Substitutions in a Minibinder Against a BrnT Family Toxin

The target, a bacterial BrnT family toxin: MEFEWDKKKAKINEKKHRVSFHEAGTVFGDPLALTFNDPDNSINEFRLITFGLSRLGKKLIVSHTMRGEKTRIISARLMTKYEVKIYEEN

The starting minibinder, 69 residues long: MSRYKLSKKQRERIRRAARELEEAGFPAEAVAAFIRSGLEILEKYGLMTMDGYLEELERLARILKALAQ

Structure prediction before any mutation:
Amino acid sequence: MEFEWDKKKAKINEKKHRVSFHEAGTVFGDPLALTFNDPDNSINEFRLITFGLSRLGKKLIVSHTMRGEKTRIISARLMTKYEVKIYEEN
Amino acid sequence: MSRYKLSKKQRERIRRAARELEEAGFPAEAVAAFIRSGLEILEKYGLMTMDGYLEELERLARILKALAQ
């Protein structure tokens, strides 16, 4: 799987959320990751939200879309305690 | 999302097997897709128990990791 992202957005996201997009990409290696459509943000592209563990064991939510055969990472952050509870009930 | 209810121990077994397959030389995303597909097939057809599937997955991971050494 190949990733792409806007470098400025990645810096803003890492400063704001303390999660690099490099780490966010590792969530797609979690066999238990769950992906949902995000219809509220899917106006001119199919936006997706993936819940899973990063390679470092952090519980992340990654917003992404497909750009050809690449996965474009839009944002990433830690799950809240409530989101962890929902995720782990699967 | 609720396709299969996994215990904490079962989730740990799945993630451990994924790491062992990655150590055997397989790309992490391919391993994740392989395991996810297996879980989906198990849920749809129910040909074995979850613990039975995990035992087979763990055996496969041990074999492939040993062969990669």

The site centred on a target loop containing Asp30, Pro31 and Leu32, with Phe28, Gly29, Leu53, Arg55 and the C-terminal residues Tyr87 to Asn90 around it. The binder met this surface mainly with two helices. All structures and binding effects described here were computed rather than measured, and may be mistaken. Each step started from the baseline, the best design up to that point.

1. Binder Arg15 to Leu and Arg19 to Met, both in the first helix, were predicted to weaken binding. Arg15 had formed a salt bridge with target Asp30 and a hydrogen bond with Tyr87. Leucine lay against target Pro31 and Leu32 but could supply neither polar interaction. Met19 removed a positive charge from beside target Arg55, yet any benefit was apparently outweighed. The starting design remained the baseline.

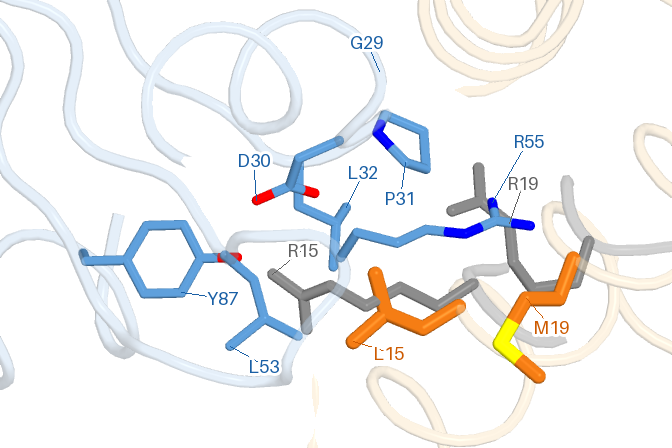
Binder Arg15 to Leu and Arg19 to Met, with old side chains in gray, new ones in orange and target residues, including Asp30, Arg55 and Tyr87, in blue. Only one of the repeated predictions is pictured each time, with dashes for its possible hydrogen bonds; the text counts only contacts that most of the models share.

2. For binder Arg15 to Tyr and Glu29 to Met, the computed change was an increase in binding. Tyrosine gave up the salt bridge but hydrogen-bonded to target Asp30 and Tyr87 while resting against Pro31, Leu32 and Leu53. In the second helix, Met29 added target Phe3 to the contacts that glutamate had made with Met1 and Phe28. Either substitution could have improved the fit to these largely nonpolar patches, and both were carried forward.

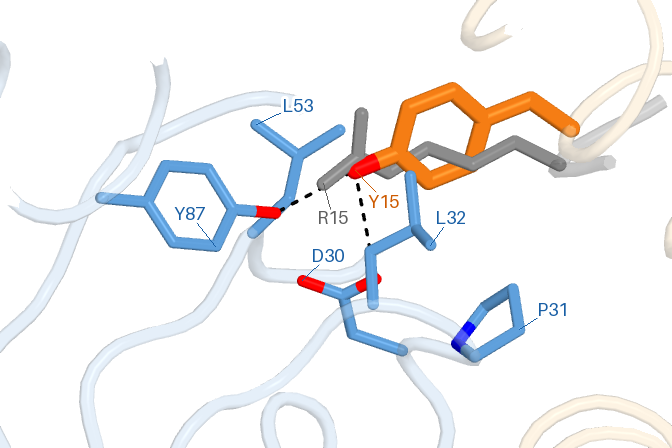
Binder Arg15 to Tyr, with target Asp30, Pro31, Leu32, Leu53 and Tyr87.

3. With binder Lys5 changed to Arg, the modelled complex was about as stable as before. This loop lysine only grazed target Glu89 and Asn90, and arginine, with the same charge, only grazed Glu89. The substitution was not kept.

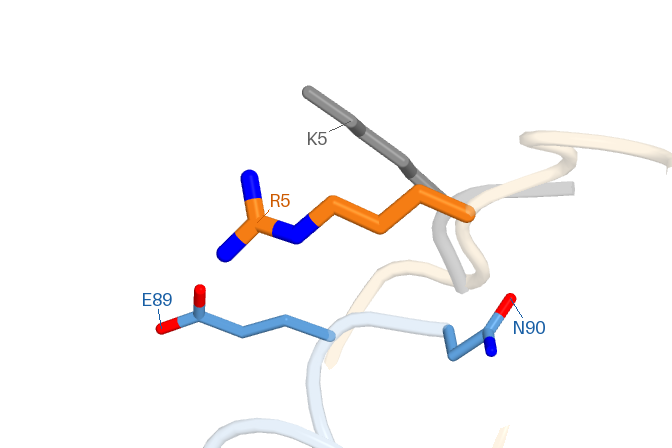
Binder Lys5 to Arg, near target Glu89 and Asn90.

4. Ile14 to Val was expected to leave the binder better able to bind. Both side chains reached from the first helix to target Pro31 and Leu32, and binder Leu6 lost its contact with Leu32, so the contacts did not explain the gain. Val14 joined the baseline.

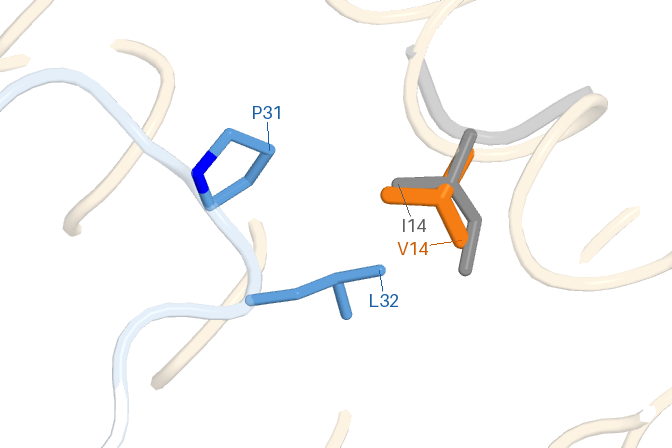
Binder Ile14 to Val, beside target Pro31 and Leu32.

5. Against the baseline, the binder carrying Arg11 to Gln and Glu22 to Arg ranked far lower for predicted binding. Arg11, in the first helix, had touched target Leu32, Tyr87 and Glu88 and hydrogen-bonded to both the backbone and side chain of Tyr87. The shorter glutamine retained only Leu32. The charge reversal at binder position 22 also removed a salt bridge with target Arg55. The two losses could not be weighed separately, and neither substitution was kept.

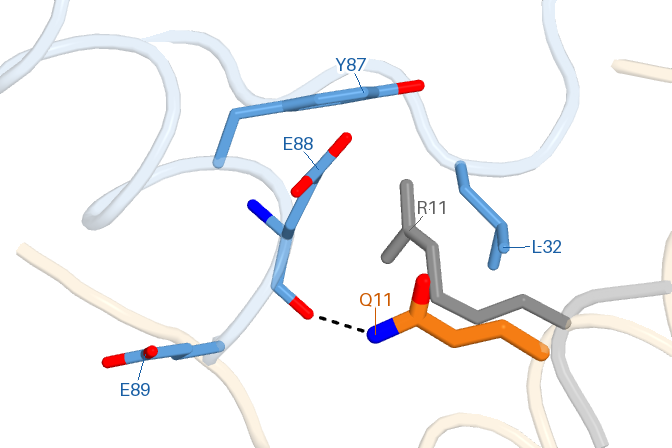
Binder Arg11 to Gln, with target Leu32, Tyr87, Glu88 and Glu89.

6. Binder Leu6 to Lys was predicted to strengthen binding. The loop leucine had made only glancing contact with target Glu88 and Asn90. Lysine lay against target Leu32 and hydrogen-bonded to the Asn90 backbone, a double role that probably suited its hydrocarbon stem and amino tip. Elsewhere, binder Met29 reached target Gly29, and binder Arg36 gained contact with Ala33 and a hydrogen bond to the Phe28 backbone. Lys6 was carried forward.

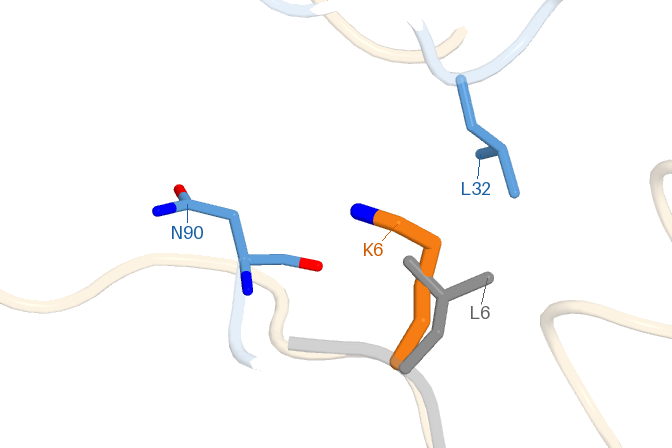
Binder Leu6 to Lys, with target Leu32 and Asn90.

7. The computed effect of binder Tyr15 to Phe and Glu22 to Gln was a decrease in binding. Lacking the hydroxyl, phenylalanine lost the hydrogen bonds to target Asp30 and Tyr87, and it also left Pro31. Neutral glutamine lost the salt bridge with target Arg55. Polar groups therefore seemed to matter at one or both positions, and the baseline stood.

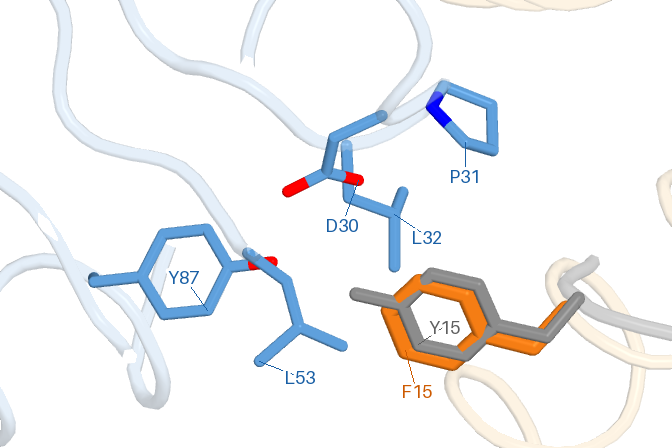
Binder Tyr15 to Phe, with target Asp30, Pro31, Leu32, Leu53 and Tyr87.

8. Owing to binder Arg36 to Phe, the modelled complex weakened greatly. From the second helix, arginine had hydrogen-bonded to the target backbone at Phe28 and Asp30 and leaned on Pro31 and Ala33. A phenyl ring cannot donate such bonds, which may explain the result, but the variant could not be placed reliably on the target. It was discarded.

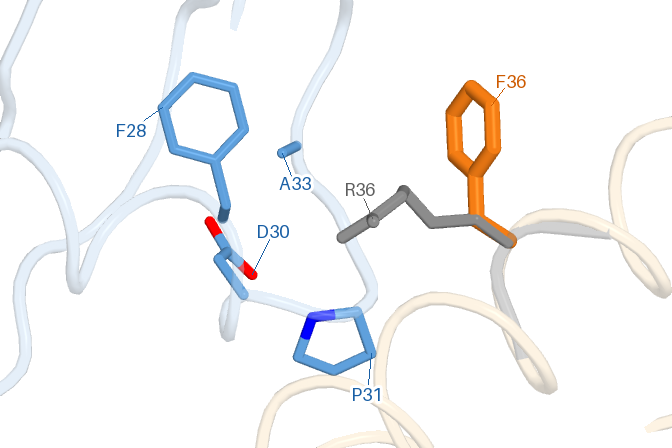
Binder Arg36 to Phe, with the variant laid onto the earlier design's pose beside target Phe28, Asp30, Pro31 and Ala33.

9. Ala28 to Leu was expected to leave the binder about as able to bind as before. In the second helix, leucine made fuller contact with target Gly29 and Arg55, which alanine had scarcely reached. Binder Tyr15 meanwhile lost its hydrogen bond to target Asp30, perhaps cancelling the gain. Ala28 was retained.

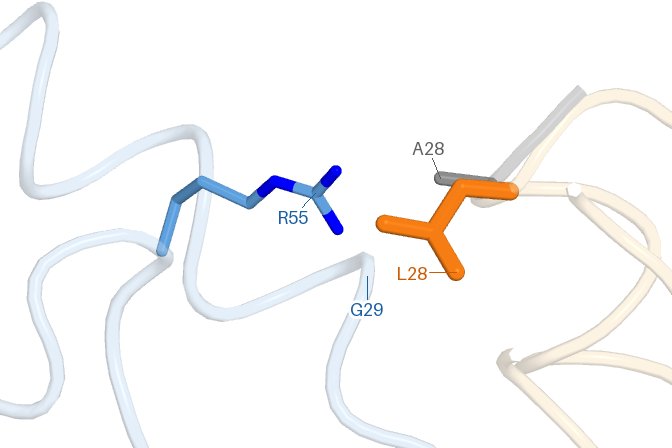
Binder Ala28 to Leu, with target Gly29 and Arg55.

10. The binder with Arg36 to His and Leu39 to Ile ranked below the baseline for predicted binding. Histidine touched target Met1 and Phe28 and kept the Phe28 backbone bond, but lost the one to Asp30. Nearby, binder Ile39 met target Pro31. The binder shifted, and its Lys6 and Arg11 lost their bonds to the target backbone. The shorter reach of histidine may have contributed, although its effect was not isolated. Both substitutions were dropped.

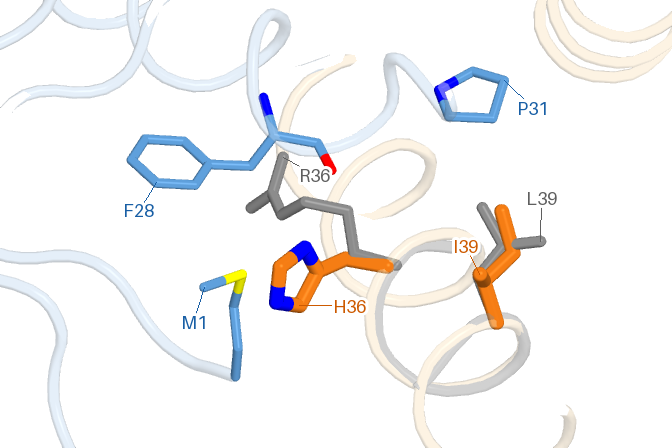
Binder Arg36 to His and Leu39 to Ile, with the old binder laid onto the new pose near target Met1, Phe28 and Pro31.

11. Binder Arg3 to Tyr and Leu39 to Phe were predicted to leave binding essentially unchanged. Neither residue at loop position 3 engaged the target consistently. Phe39 settled against target Leu32, which leucine had only brushed, while binder Arg11 lost its bond to the target Tyr87 side chain and binder Met29 left Gly29. These changes may have balanced, and the baseline stood.

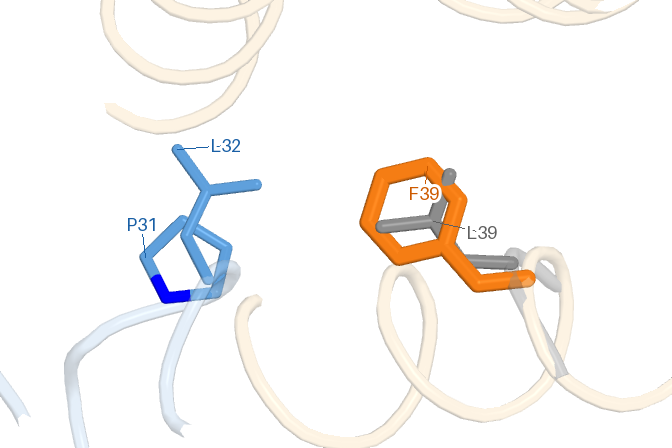
Binder Leu39 to Phe, beside target Pro31 and Leu32.

12. For binder Lys5 to Arg, now tried with Val14 and Lys6 present, the computed change in binding was negligible. This time arginine hydrogen-bonded to the backbone of target Glu89, but a bond at the rim may offer little advantage over bonding to water. Lys5 stayed.

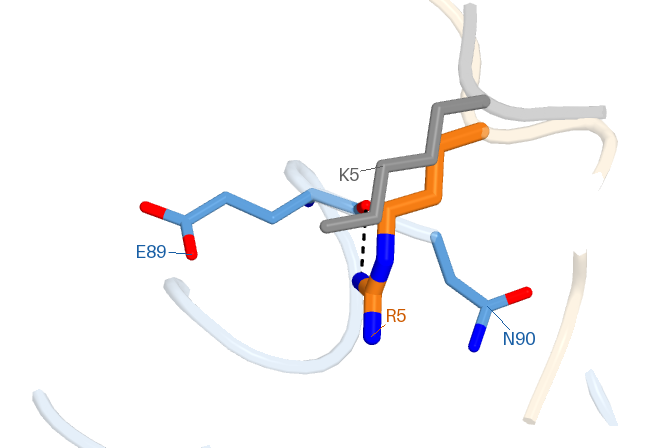
Binder Lys5 to Arg, with target Glu89 and Asn90.

13. With binder Ala32 changed to Pro, the modelled complex became much weaker. Alanine had fitted against target Gly29 and Pro31, whereas proline touched only Gly29. Binder Glu22 lost its salt bridge, and binder Met29 lost target Phe3 and Phe28. Proline lacks the backbone amide hydrogen that a helix uses, so it probably distorted the second helix. It was not kept.

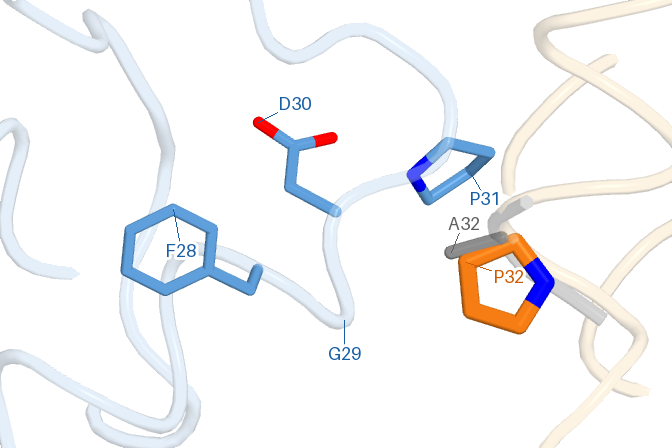
Binder Ala32 to Pro, with target Phe28, Gly29, Asp30 and Pro31.

14. Arg36 to Met was expected to leave the binder far less able to bind. Methionine touched target Met1 and Phe28 but made neither backbone hydrogen bond. The binder moved, again breaking the bonds from its Lys6 and Arg11 to the target backbone. A long, flexible side chain was apparently insufficient without hydrogen-bond donors, and Arg36 was retained.

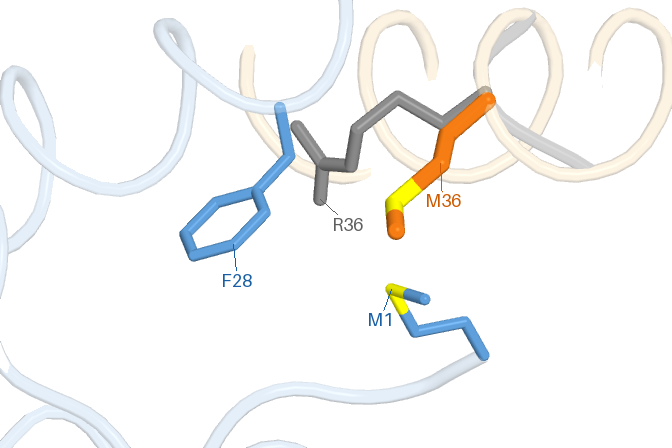
Binder Arg36 to Met, with the old binder laid onto the new pose near target Met1 and Phe28.

15. Binder Arg11 to Gly ranked far below the baseline for predicted binding. Removing the side chain erased its contacts with target Leu32 and Tyr87, leaving only a faint touch on Pro31. The binder changed position, and its Val14 and Tyr15 also lost target Leu32. Arginine seemed to anchor the first helix, which flexible glycine may also have destabilized. The baseline was unchanged.

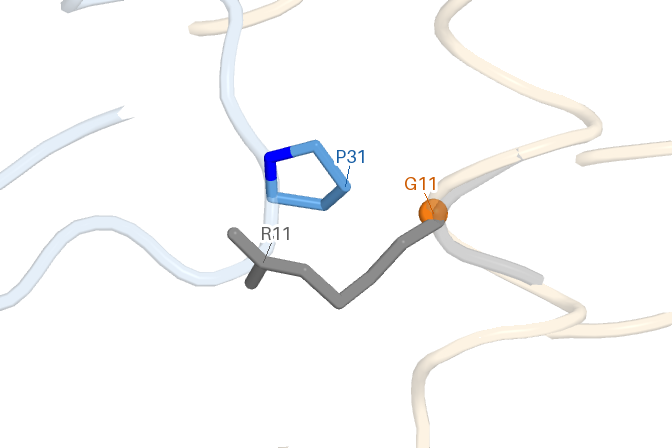
Binder Arg11 to Gly, with the old binder laid onto the new pose near target Pro31.

16. Binder Lys6 to Ala was predicted to weaken binding. Alanine lost the contact with target Leu32 and the bond to the Asn90 backbone, and merely skimmed Glu88. As in step 6, lysine's reach and polar tip appeared useful, and it was retained.

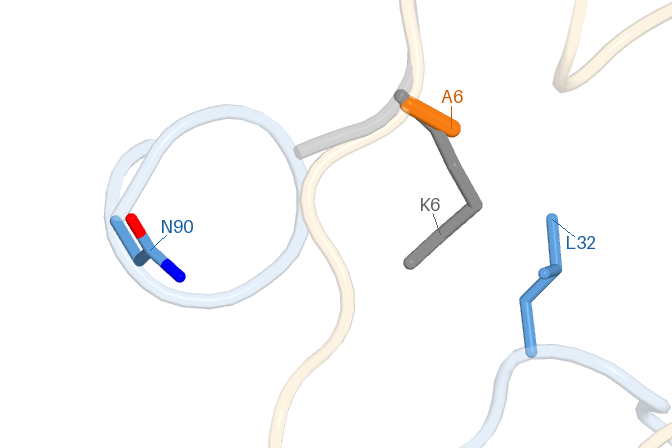
Binder Lys6 to Ala, with target Leu32 and Asn90.

The best design was the baseline reached at step 6, combining Leu6 to Lys, Ile14 to Val, Arg15 to Tyr and Glu29 to Met. It ranked far above the start for predicted binding, and its interface was modelled with confidence.

Its sequence: MSRYKKSKKQRERVYRAARELEEAGFPAMAVAAFIRSGLEILEKYGLMTMDGYLEELERLARILKALAQ

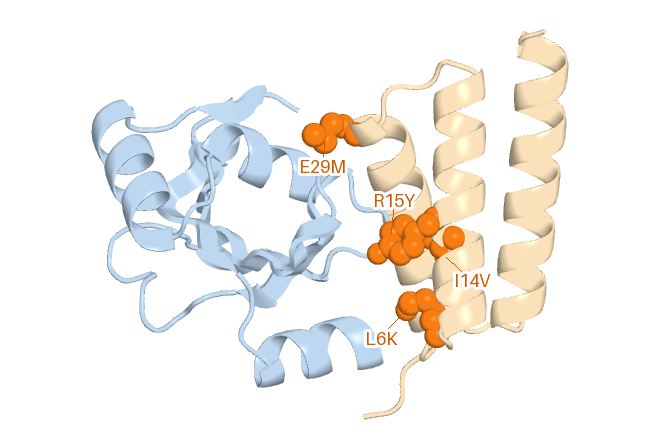
The final complex, with the target in pale blue, the binder in pale orange and side chains that differ from the start as orange spheres.

The predictions favored a binder that covered target Pro31 and Leu32 with nonpolar surface and anchored polar groups around them. Binder Val14, Ala32 and Ile35 supplied that surface, with valine preferred to isoleucine at 14. The clearest anchors were the binder's long hydrogen-bond donors: Arg36 for the target backbone at Phe28 and Asp30, Arg11 for Tyr87, and Lys6 for the Asn90 backbone. Paired substitutions gave less direct support for a hydroxyl-bearing ring at binder position 15, an acid at 22 facing target Arg55, and a nonpolar chain at 29 beside target Phe3 and Phe28. The predictions disfavored shortening the anchors or removing their polar groups, and also proline at 32, while extra contacts from binder positions 5, 28 and 39 brought no evident gain.